# Mutating a nanobody against major sperm protein

The target was major sperm protein from Spirurina.

Target sequence: MVLKRLGKITEERYDLKLEPVELRWSTNGGLQKVFLSNPTNVRRAIKVKCSDNHLYRVNPVYSFIEPGQVLSVDVARQNGGAKVDKMIFVTAKANKGDQNPRTLFTEGASKPMMVLPLIAT

Starting nanobody (both chains are numbered sequentially as shown): QVQLQESGGGLVQPGGSLRLSCAASGDISRFALLGWYRQSPGKQRELVATIFSSGNTNHVYSVKGRFTISRENAKNAWYLQMNSLKPEDTGVYYCHAESMTGGSSWGQGTQVTVSS

Predicted structure:
């Protein structure tokens, strides 16, 4: 029997979605992609952070994600020892006229984050 | 290199339905995402729908509830079921695949025309 929430229908389209939900690596490293979907009608921006910036490189580090867009983020891992790290996508609402996503990520108020485990074995 | 070929386009009246197919020359289970894009004359190619290796999907707002992307890994194919078609859905539809390690593949396109 399928459970149905009463009183309110919540569309997951109001949040960004990560795919996949983790990245697994060999210790030899390599290149992989992670995708962020914006299913909402609200423009968003992201800033990408990583727990080990020497072992992992990402492109882009800052970007807008337009309504309906799927953004591809390239992740590169160097050859290195087995360990667990994480990639953090800090998100912000963006206005139609915003030109530079970096300006939305100044020090101050905390912003919503999404975490991507990086697992090398 | 995987080759992609669309089929199922055509002329249809408003309110009608079409089912697009994308046939791949190789194993589609290895792609990170499979998708459909469309392009109207004089406009940029735009995303319509995406299906990920997990089975999760994303549909752009203008087609949600009317279009459904699906996949059949055993047939190396994915589909776009298009219901309640509108004149503004007219365009060339392209299938797209992207690997986890880089590399994009595109089909040649199939025309969809919705006209009364």
């Amino acid at each position: 029997m399928v459970l149905k929430r009463l009183g309110k229908i919540t569309e997951e389209r109001y949040d960004l979605k990560l795919e996949p939900v983790e990245l697994r690596w060999s210790t030899n490293g390599g290149l992989q992609k992670v995708f962020l979907s914006n299913p909402t009608n609200v423009r968003r921006a992201i800033k990408v952070k990583c727990s080990d910036n020497h072992l992992y490189r990402v492109n882009p580090v800052y970007s807008f994600i337009e309504p309906g867009q799927v953004l591809s983020v390239d992740v590169a891992r160097q050859n290195g020892g087995a360990k667990v790290d994480k990639m953090i996508f800090v998100t912000a609402k963006a206005n139609k006229g915003d030109q530079n996503p970096r300006t939305l990520f100044t020090e101050g108020a905390s912003k919503p984050m999404m975490v991507l485990p990086l697992i090398a074995t | 290199q995987v080759q992609l070929q669309e089929s199922g386009g055509g002329l249809v009246q408003p309110g009608g339905s079409l089912r697009l197919s994308c046939a791949a020359s190789g194993d589609i289970s290895r792609f990170a995402l499979l998708g459909w894009y469309r392009q109207s004359p004089g406009k940029q190619r735009e995303l319509v729908a995406t299906i990920f290796s997990s089975g999760n999907t994303n549909h752009v707002y203008s087609v949600k509830g009317r279009f459904t992307i699906s996949r059949e890994n055993a047939k190396n194919a994915w589909y776009l079921q298009m219901n309640s078609l509108k004149p503004e859905d007219t365009g060339v539809y392209y299938c797209h695949a992207e690997s986890m390690t880089g590399g994009s593949s595109w089909g040649q396109g199939t025309q969809v025309t919705v006209s009364s």

None of these binders was made or assayed, so every structure and every effect on binding is a computed prediction.

## Step 1: S99→E

The mutation was S99→E, in the binder's CDR3, and the predicted hold on the target was neither tighter nor looser. The model could not place the nanobody reliably with either serine or glutamate here, so there were no contacts to compare. The starting design remained the baseline.

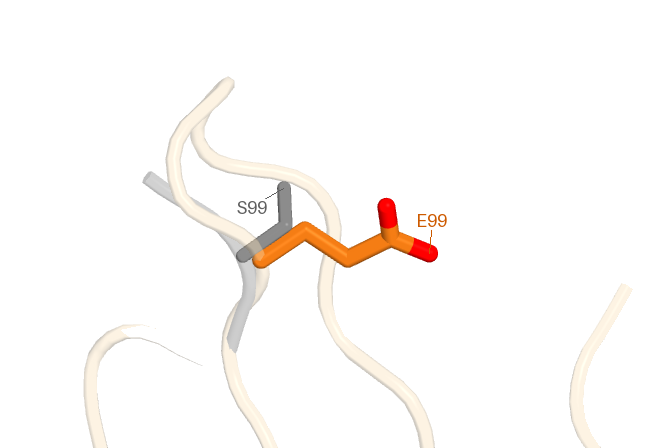
S99→E, with the old binder laid onto the new pose, the old side chain gray and the new one orange; target residues would be blue, but none is close enough to be drawn. Each close-up shows one of several predicted models, with close polar atoms joined by dashes; the description keeps to bonds found in a majority of the models.

## Step 2: L33→K

Per the model, binding after L33→K in CDR1 moved sharply upward. Where the leucine design had no dependable placement, the lysine design settled onto the target, with binder K33 resting against target strand residues F35 and V70.

Lysine has a run of methylene groups that can cover nonpolar surface while its charged tip stays in water. That combination may have suited this exposed patch better than leucine's short, branched chain. This design became the baseline.

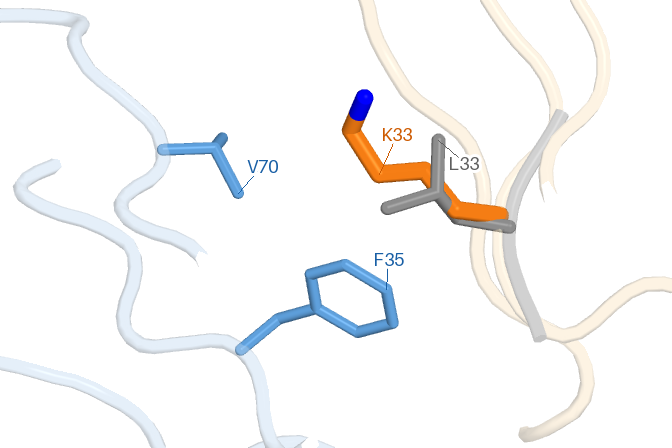
L33→K, shown with target F35 and V70.

## Step 3: N58→L

If tested, N58→L in CDR2 would be expected to come out far behind the baseline. The asparagine had touched target S37 and V70 and hydrogen-bonded to the backbone of target G68. Leucine, whose side chain cannot form hydrogen bonds, kept only S37.

Elsewhere, binder K64 lost its hydrogen bond to the backbone of target P39, and binder M100 left target P20. Binder A32 gained packing on target F35 and binder E98 a hydrogen bond to target S72, evidently too little to compensate. In this setting the amide probably helped anchor CDR2, and N58 stayed.

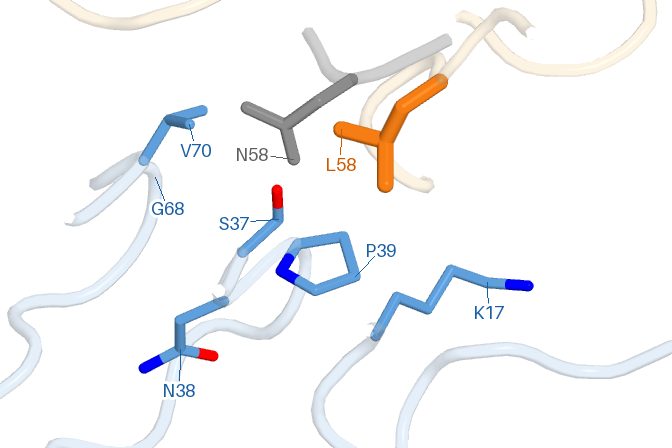
N58→L, with nearby target residues including S37, G68 and V70.

## Step 4: A32→V + S54→N + T101→K

The A32→V + S54→N + T101→K variant was predicted to lose much of its affinity. In the baseline, A32 in CDR1 grazed target F35, S54 in CDR2 hydrogen-bonded to target E19, and T101 in CDR3 brushed target L31. With all three enlarged, the model no longer found a reliable placement. Crowding or a disturbed hydrogen bond could have been responsible, but no single mutation could be blamed. None was kept.

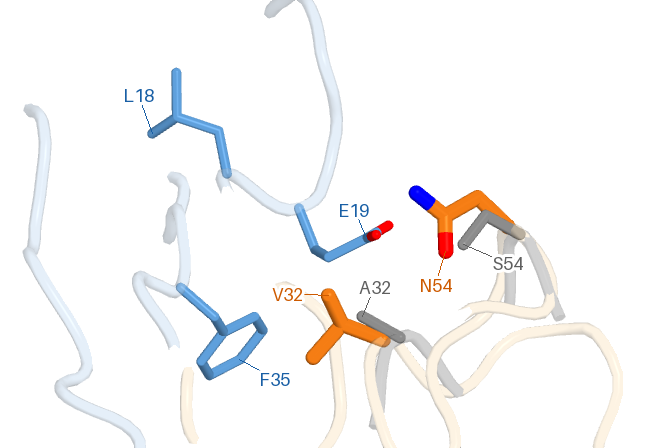
A32→V and S54→N laid onto the earlier design's pose, beside target L18, E19 and F35.

## Step 5: E98→D

With E98→D in CDR3, the modelled grip was essentially unchanged. Glutamate had formed a salt bridge with the target's K33 and lain against both that lysine and target F35. Aspartate, one methylene shorter, kept the bridge but gave up the packing.

Meanwhile binder A32 closed on target F35, binder L47 met target Q69, and binder Y61 hydrogen-bonded to the backbone of target P39. These gains may have offset the loss, or the charge may simply have mattered more than the length. The baseline kept E98.

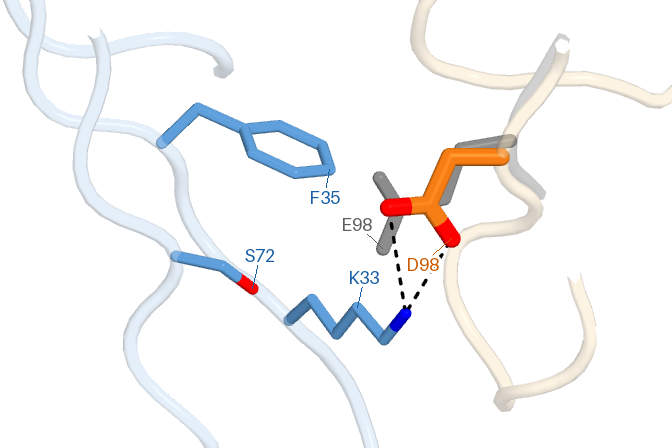
E98→D, shown with target K33, F35 and S72.

## Step 6: S99→N

After S99→N, computed binding moved downward from the baseline. Serine and asparagine both made only glancing contact with target K33, so the local contacts did not explain the drop. Farther away, binder A32 gained packing on target F35, while binder K64 lost its hydrogen bond to the backbone of target P39 and binder M100 slipped off target P20. An indirect shift in how the nanobody sat was one possible cause. S99 was retained.

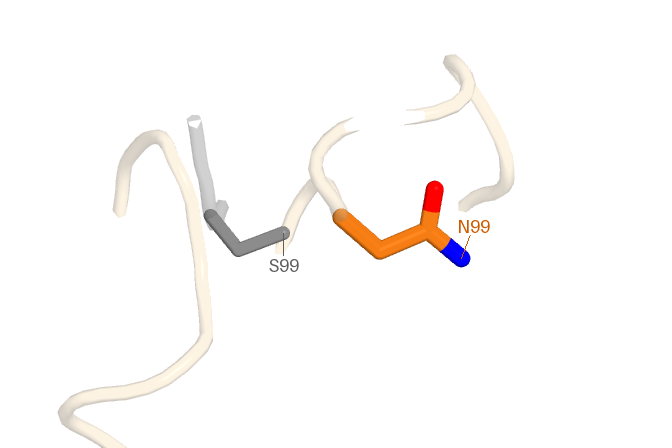
S99→N, with no target residue near enough to be drawn.

## Step 7: M100→Q

In a test, M100→Q in CDR3 should come out ahead of the baseline, according to the prediction. Methionine had lain against target P20 and Q32, with its backbone hydrogen-bonded to the backbone of target K33. Glutamine preserved the P20 contact and the backbone bond, and replaced the packing on Q32 with a hydrogen bond.

The two side chains have similar reach, but glutamine ends in an amide. The gain plausibly came from giving a polar target residue a polar partner while still covering the proline. Q100 joined binder K33 in the new baseline.

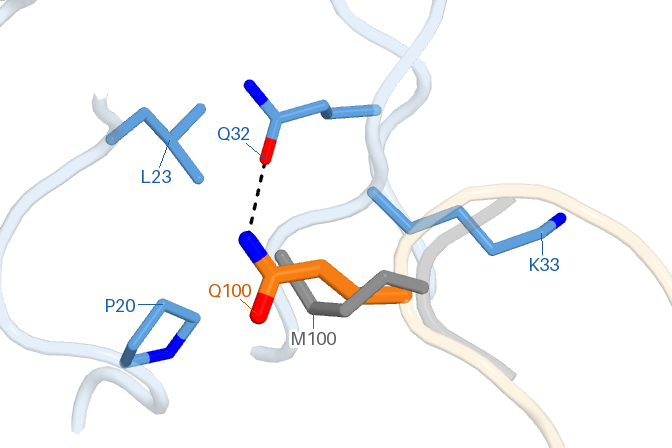
M100→Q among target P20, L23, Q32 and K33.

## Step 8: N56→Y

The N56→Y variant, altered in CDR2, was predicted to keep about the affinity of the baseline. Asparagine had hydrogen-bonded to target E19, whereas tyrosine lay against target K17 and E19. An aromatic ring can cover the aliphatic stems of such charged residues, and here that packing seemed a roughly even trade for the hydrogen bond. The baseline did not change.

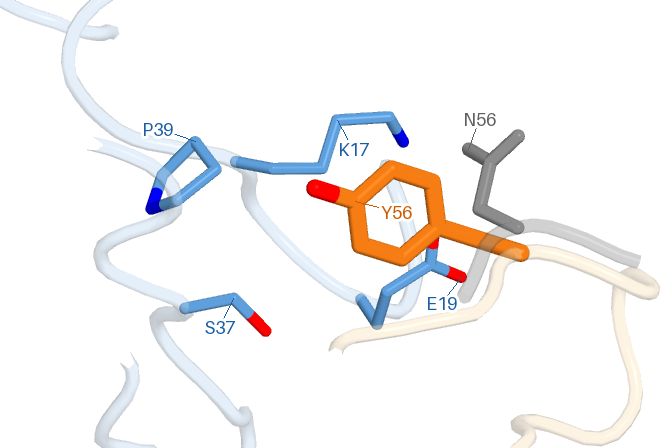
N56→Y, shown with target K17, E19, S37 and P39.

## Step 9: F52→S

The next mutation was F52→S in CDR2, and the predicted hold became far looser. The phenylalanine had spread across target E19, F35, S37 and V70, all on strands. With serine in its place, the model could not position the binder with confidence. A small hydroxyl side chain cannot fill the space of a phenyl ring, so the mutation probably removed a central hydrophobic anchor. F52 stayed.

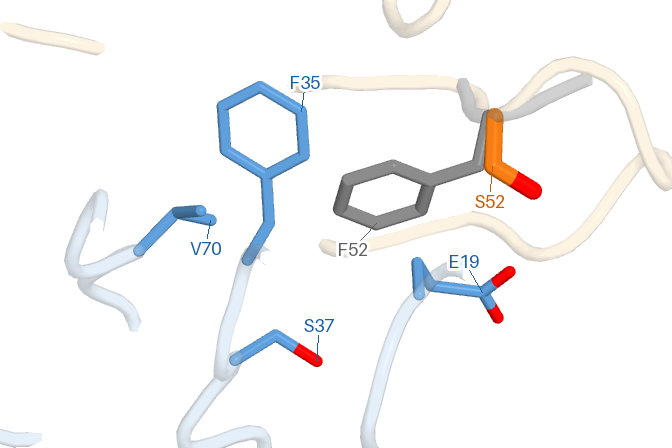
F52→S laid onto the earlier design's pose, with target E19, F35, S37 and V70.

## Step 10: S53→R + N56→Y + N58→L

Per the model, S53→R + N56→Y + N58→L, all in CDR2, moved binding upward. Position 53 had no persistent target contact as either serine or arginine. Position 56 exchanged its hydrogen bond to target E19 for packing on target K17. Position 58 left target S37, V70 and the G68 backbone for target P39 and Q69, and binder L47 lost its contact with target V70.

In earlier baselines, N56→Y alone had been neutral and N58→L alone strongly unfavorable. Leucine now had different partners, which suggested that the loop sat differently when the mutations came together. S53→R was never tried alone, so the credit belonged to the set. All three entered the baseline.

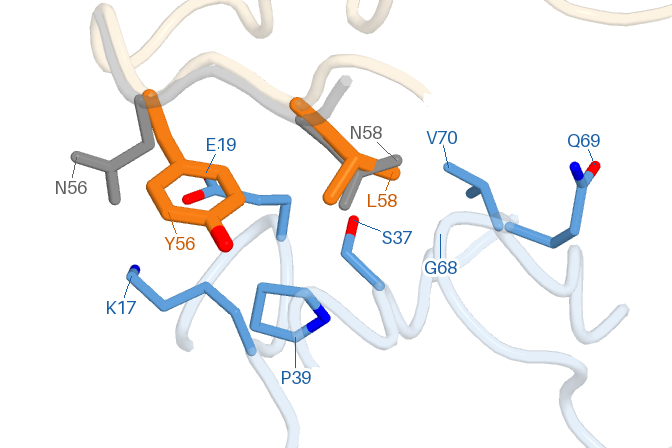
N58→L and N56→Y, with target residues including K17, E19, P39 and Q69.

## Step 11: Y56→L

Put to a test, Y56→L would be expected to fall far behind the new baseline. Tyrosine had rested on target K17, and leucine touched both K17 and E19. Reaching another residue therefore did not ensure better predicted binding. Leucine lacks the flat ring and the hydroxyl, either of which might have suited these charged surroundings. Y56 was kept.

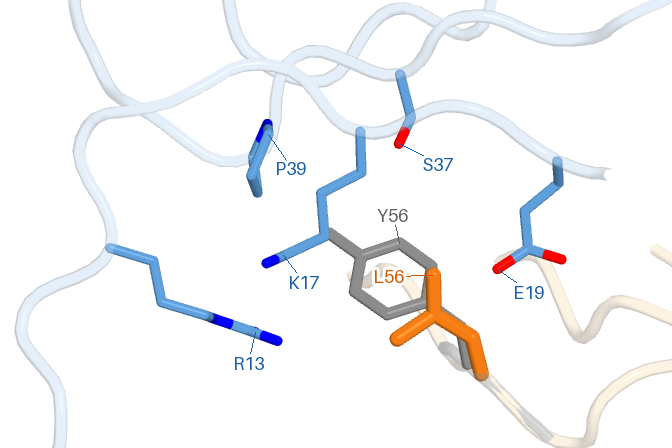
Y56→L, with target residues including K17, E19 and P39.

## Step 12: Y56→T

The Y56→T variant was computed to lose a great deal of affinity. Threonine touched and hydrogen-bonded to target E19 but no longer lay on target K17. Binder L58 also lost target Q69, and binder Q100 lost target P20. Restoring a hydrogen bond to E19 was apparently no substitute for tyrosine in this version of the loop, and the baseline stood.

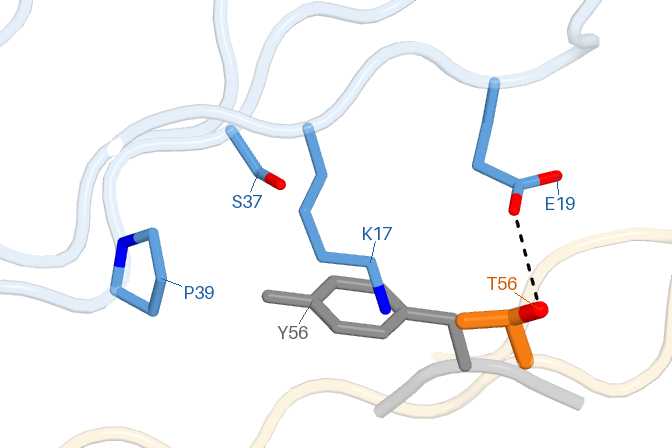
Y56→T, shown with target K17, E19, S37 and P39.

## Step 13: Y56→W

For Y56→W, the modelled effect was a looser hold. Tryptophan kept tyrosine's contact with target K17 and extended to target S37 and P39, so lost contacts could not explain the decline. The penalty was smaller than for leucine or threonine, perhaps because a ring bearing a polar group partly imitated tyrosine. The mutation was not adopted.

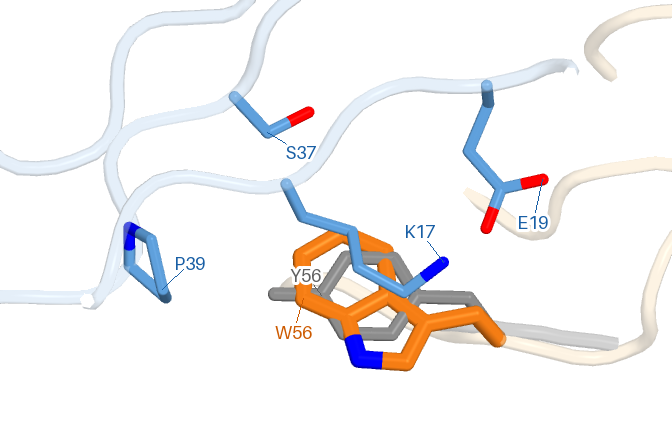
Y56→W beside target K17, E19, S37 and P39.

## Step 14: S54→R + Y56→F + G102→S

Predicted binding after S54→R + Y56→F + G102→S moved steeply downward. Arginine replaced serine's hydrogen bond to target E19 with packing and a salt bridge. Phenylalanine stayed on target K17 and added target P39. In CDR3, G102 had skimmed target K33, while serine made no lasting contact. Binder L58 also lost target Q69.

Even a new salt bridge did not rescue the combination. Arginine's bulk, the missing tyrosine hydroxyl and the loss of glycine's flexibility were all possible causes, and this step could not separate them. The baseline was unchanged.

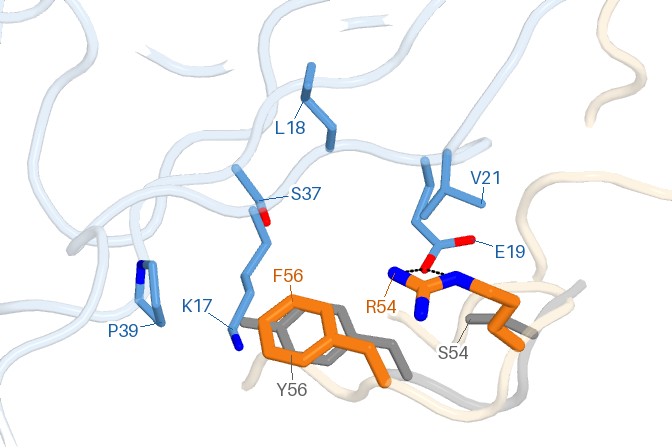
Y56→F and S54→R, with target residues including K17, E19 and P39.

## Step 15: L58→A

Were L58→A tested, the model would expect it to trail the baseline. Leucine had lain against target P39 and Q69, whereas alanine only brushed target S37 and V70. Binder L47 regained target V70 without making up the difference. With R53 and Y56 present, position 58 seemed to benefit from enough length to reach P39 and Q69, so L58 remained.

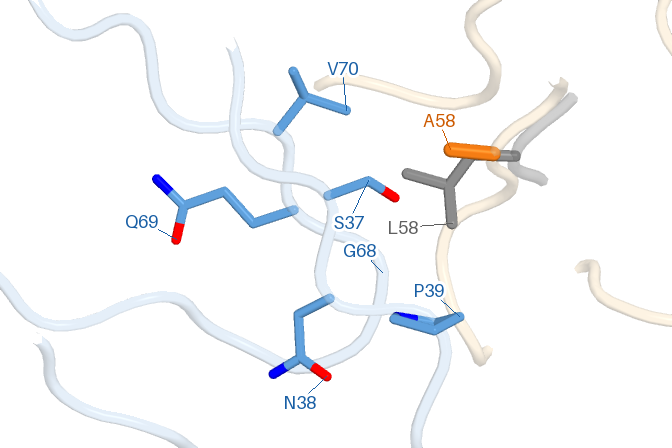
L58→A, with target residues including S37, P39, Q69 and V70.

## Step 16: Y56→P

The Y56→P variant was expected to lose affinity heavily. Tyrosine's contact with target K17 gave way to a model with no trustworthy binding position. Proline restricts the backbone and lacks an amide hydrogen, so it may have distorted CDR2 as well as removing the aromatic ring. It was not carried forward.

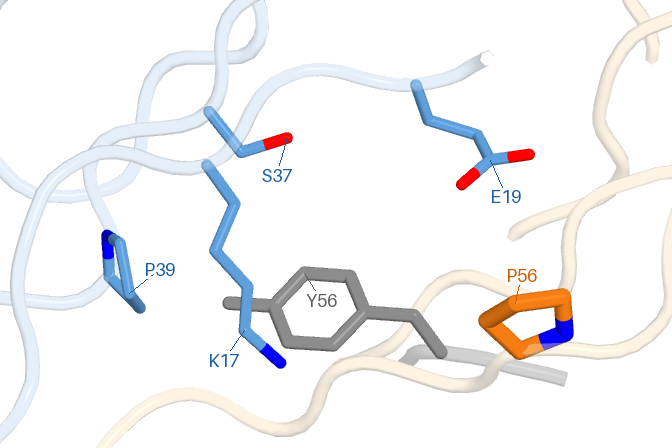
Y56→P, shown with target K17, E19, S37 and P39.

## Step 17: S54→T

The mutation S54→T left the predicted hold looser. Threonine kept serine's hydrogen bond to target E19 and added packing against it, so the contacts alone did not account for the result. Its branching methyl may have strained the loop or the bond's geometry. A preference for a small residue would also fit the combinations containing asparagine or arginine here. S54 stayed.

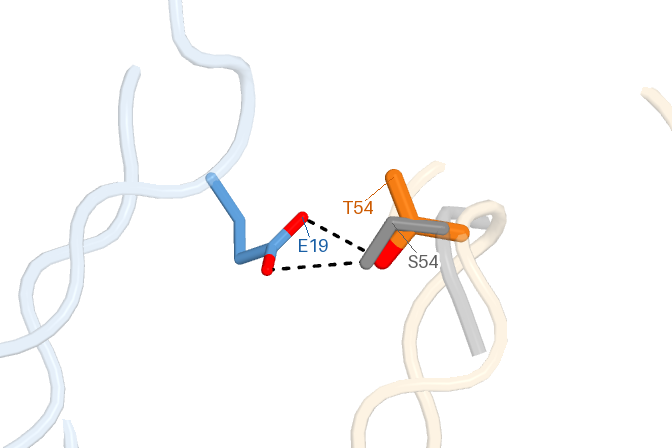
S54→T next to target E19.

## Step 18: Y56→M

Per the model, Y56→M sent binding far below the baseline. Methionine kept tyrosine's contact with target K17 and added target E19, just as leucine had, and it fared similarly. A flexible nonpolar chain apparently could not replace the phenol ring, although the contacts did not show why. Y56 was retained.

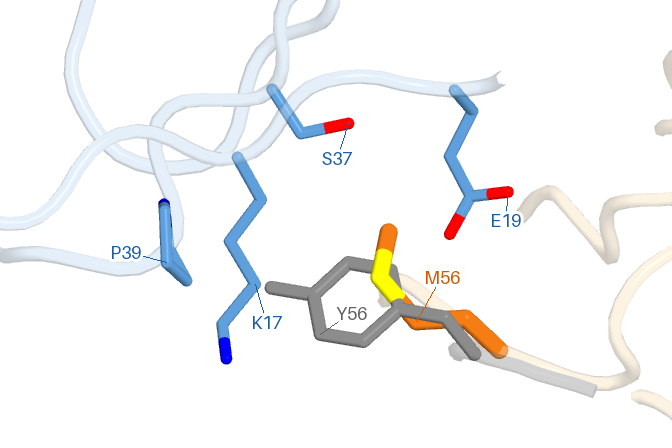
Y56→M among target K17, E19, S37 and P39.

## The resulting design

The best design was the baseline set in step 10, carrying L33→K + S53→R + N56→Y + N58→L + M100→Q. It had a confidently modelled interface and was predicted to bind far better than the starting nanobody.

Its sequence: QVQLQESGGGLVQPGGSLRLSCAASGDISRFAKLGWYRQSPGKQRELVATIFRSGYTLHVYSVKGRFTISRENAKNAWYLQMNSLKPEDTGVYYCHAESQTGGSSWGQGTQVTVSS

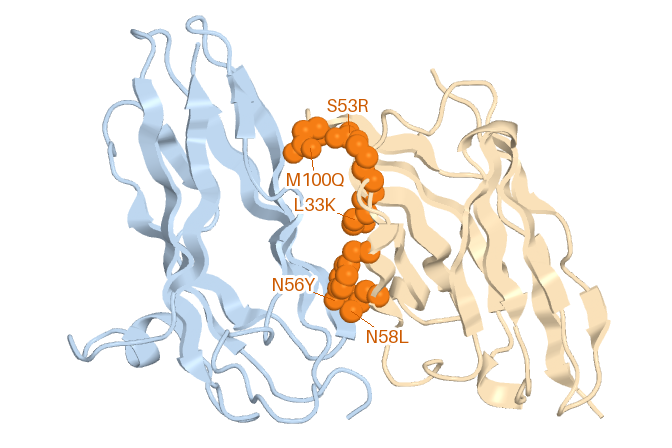
The whole final complex, with the target pale blue, the binder pale orange and the side chains that differ from the start as orange spheres.

## What this target wants from a binder

The predictions favored covering the target's F35 and V70 patch with a large hydrophobic ring at binder position 52 and a lysine, rather than leucine, at binder position 33. Binder A32 also rested on F35, and framework Y61 met target N41, though neither was varied alone.

In CDR2, they favored a small serine at 54, hydrogen-bonded to target E19, and tyrosine at 56, lying on target K17. Leucine at 58, against target P39 and Q69, was favored only in the company of R53 and Y56; without them, asparagine did much better.

In CDR3, either acid served at 98, opposite target K33. Glutamine was preferred to methionine at 100, where it covered target P20 and paired with the backbone of target K33.

The predictions argued against serine at 52, threonine at 54, asparagine at 99, and trimming L58 to alanine. Once Y56 was established, every replacement tried alone was unfavorable, tryptophan least so. Extra contacts often came with weaker predicted binding, so each side chain had to be judged together with the loop around it.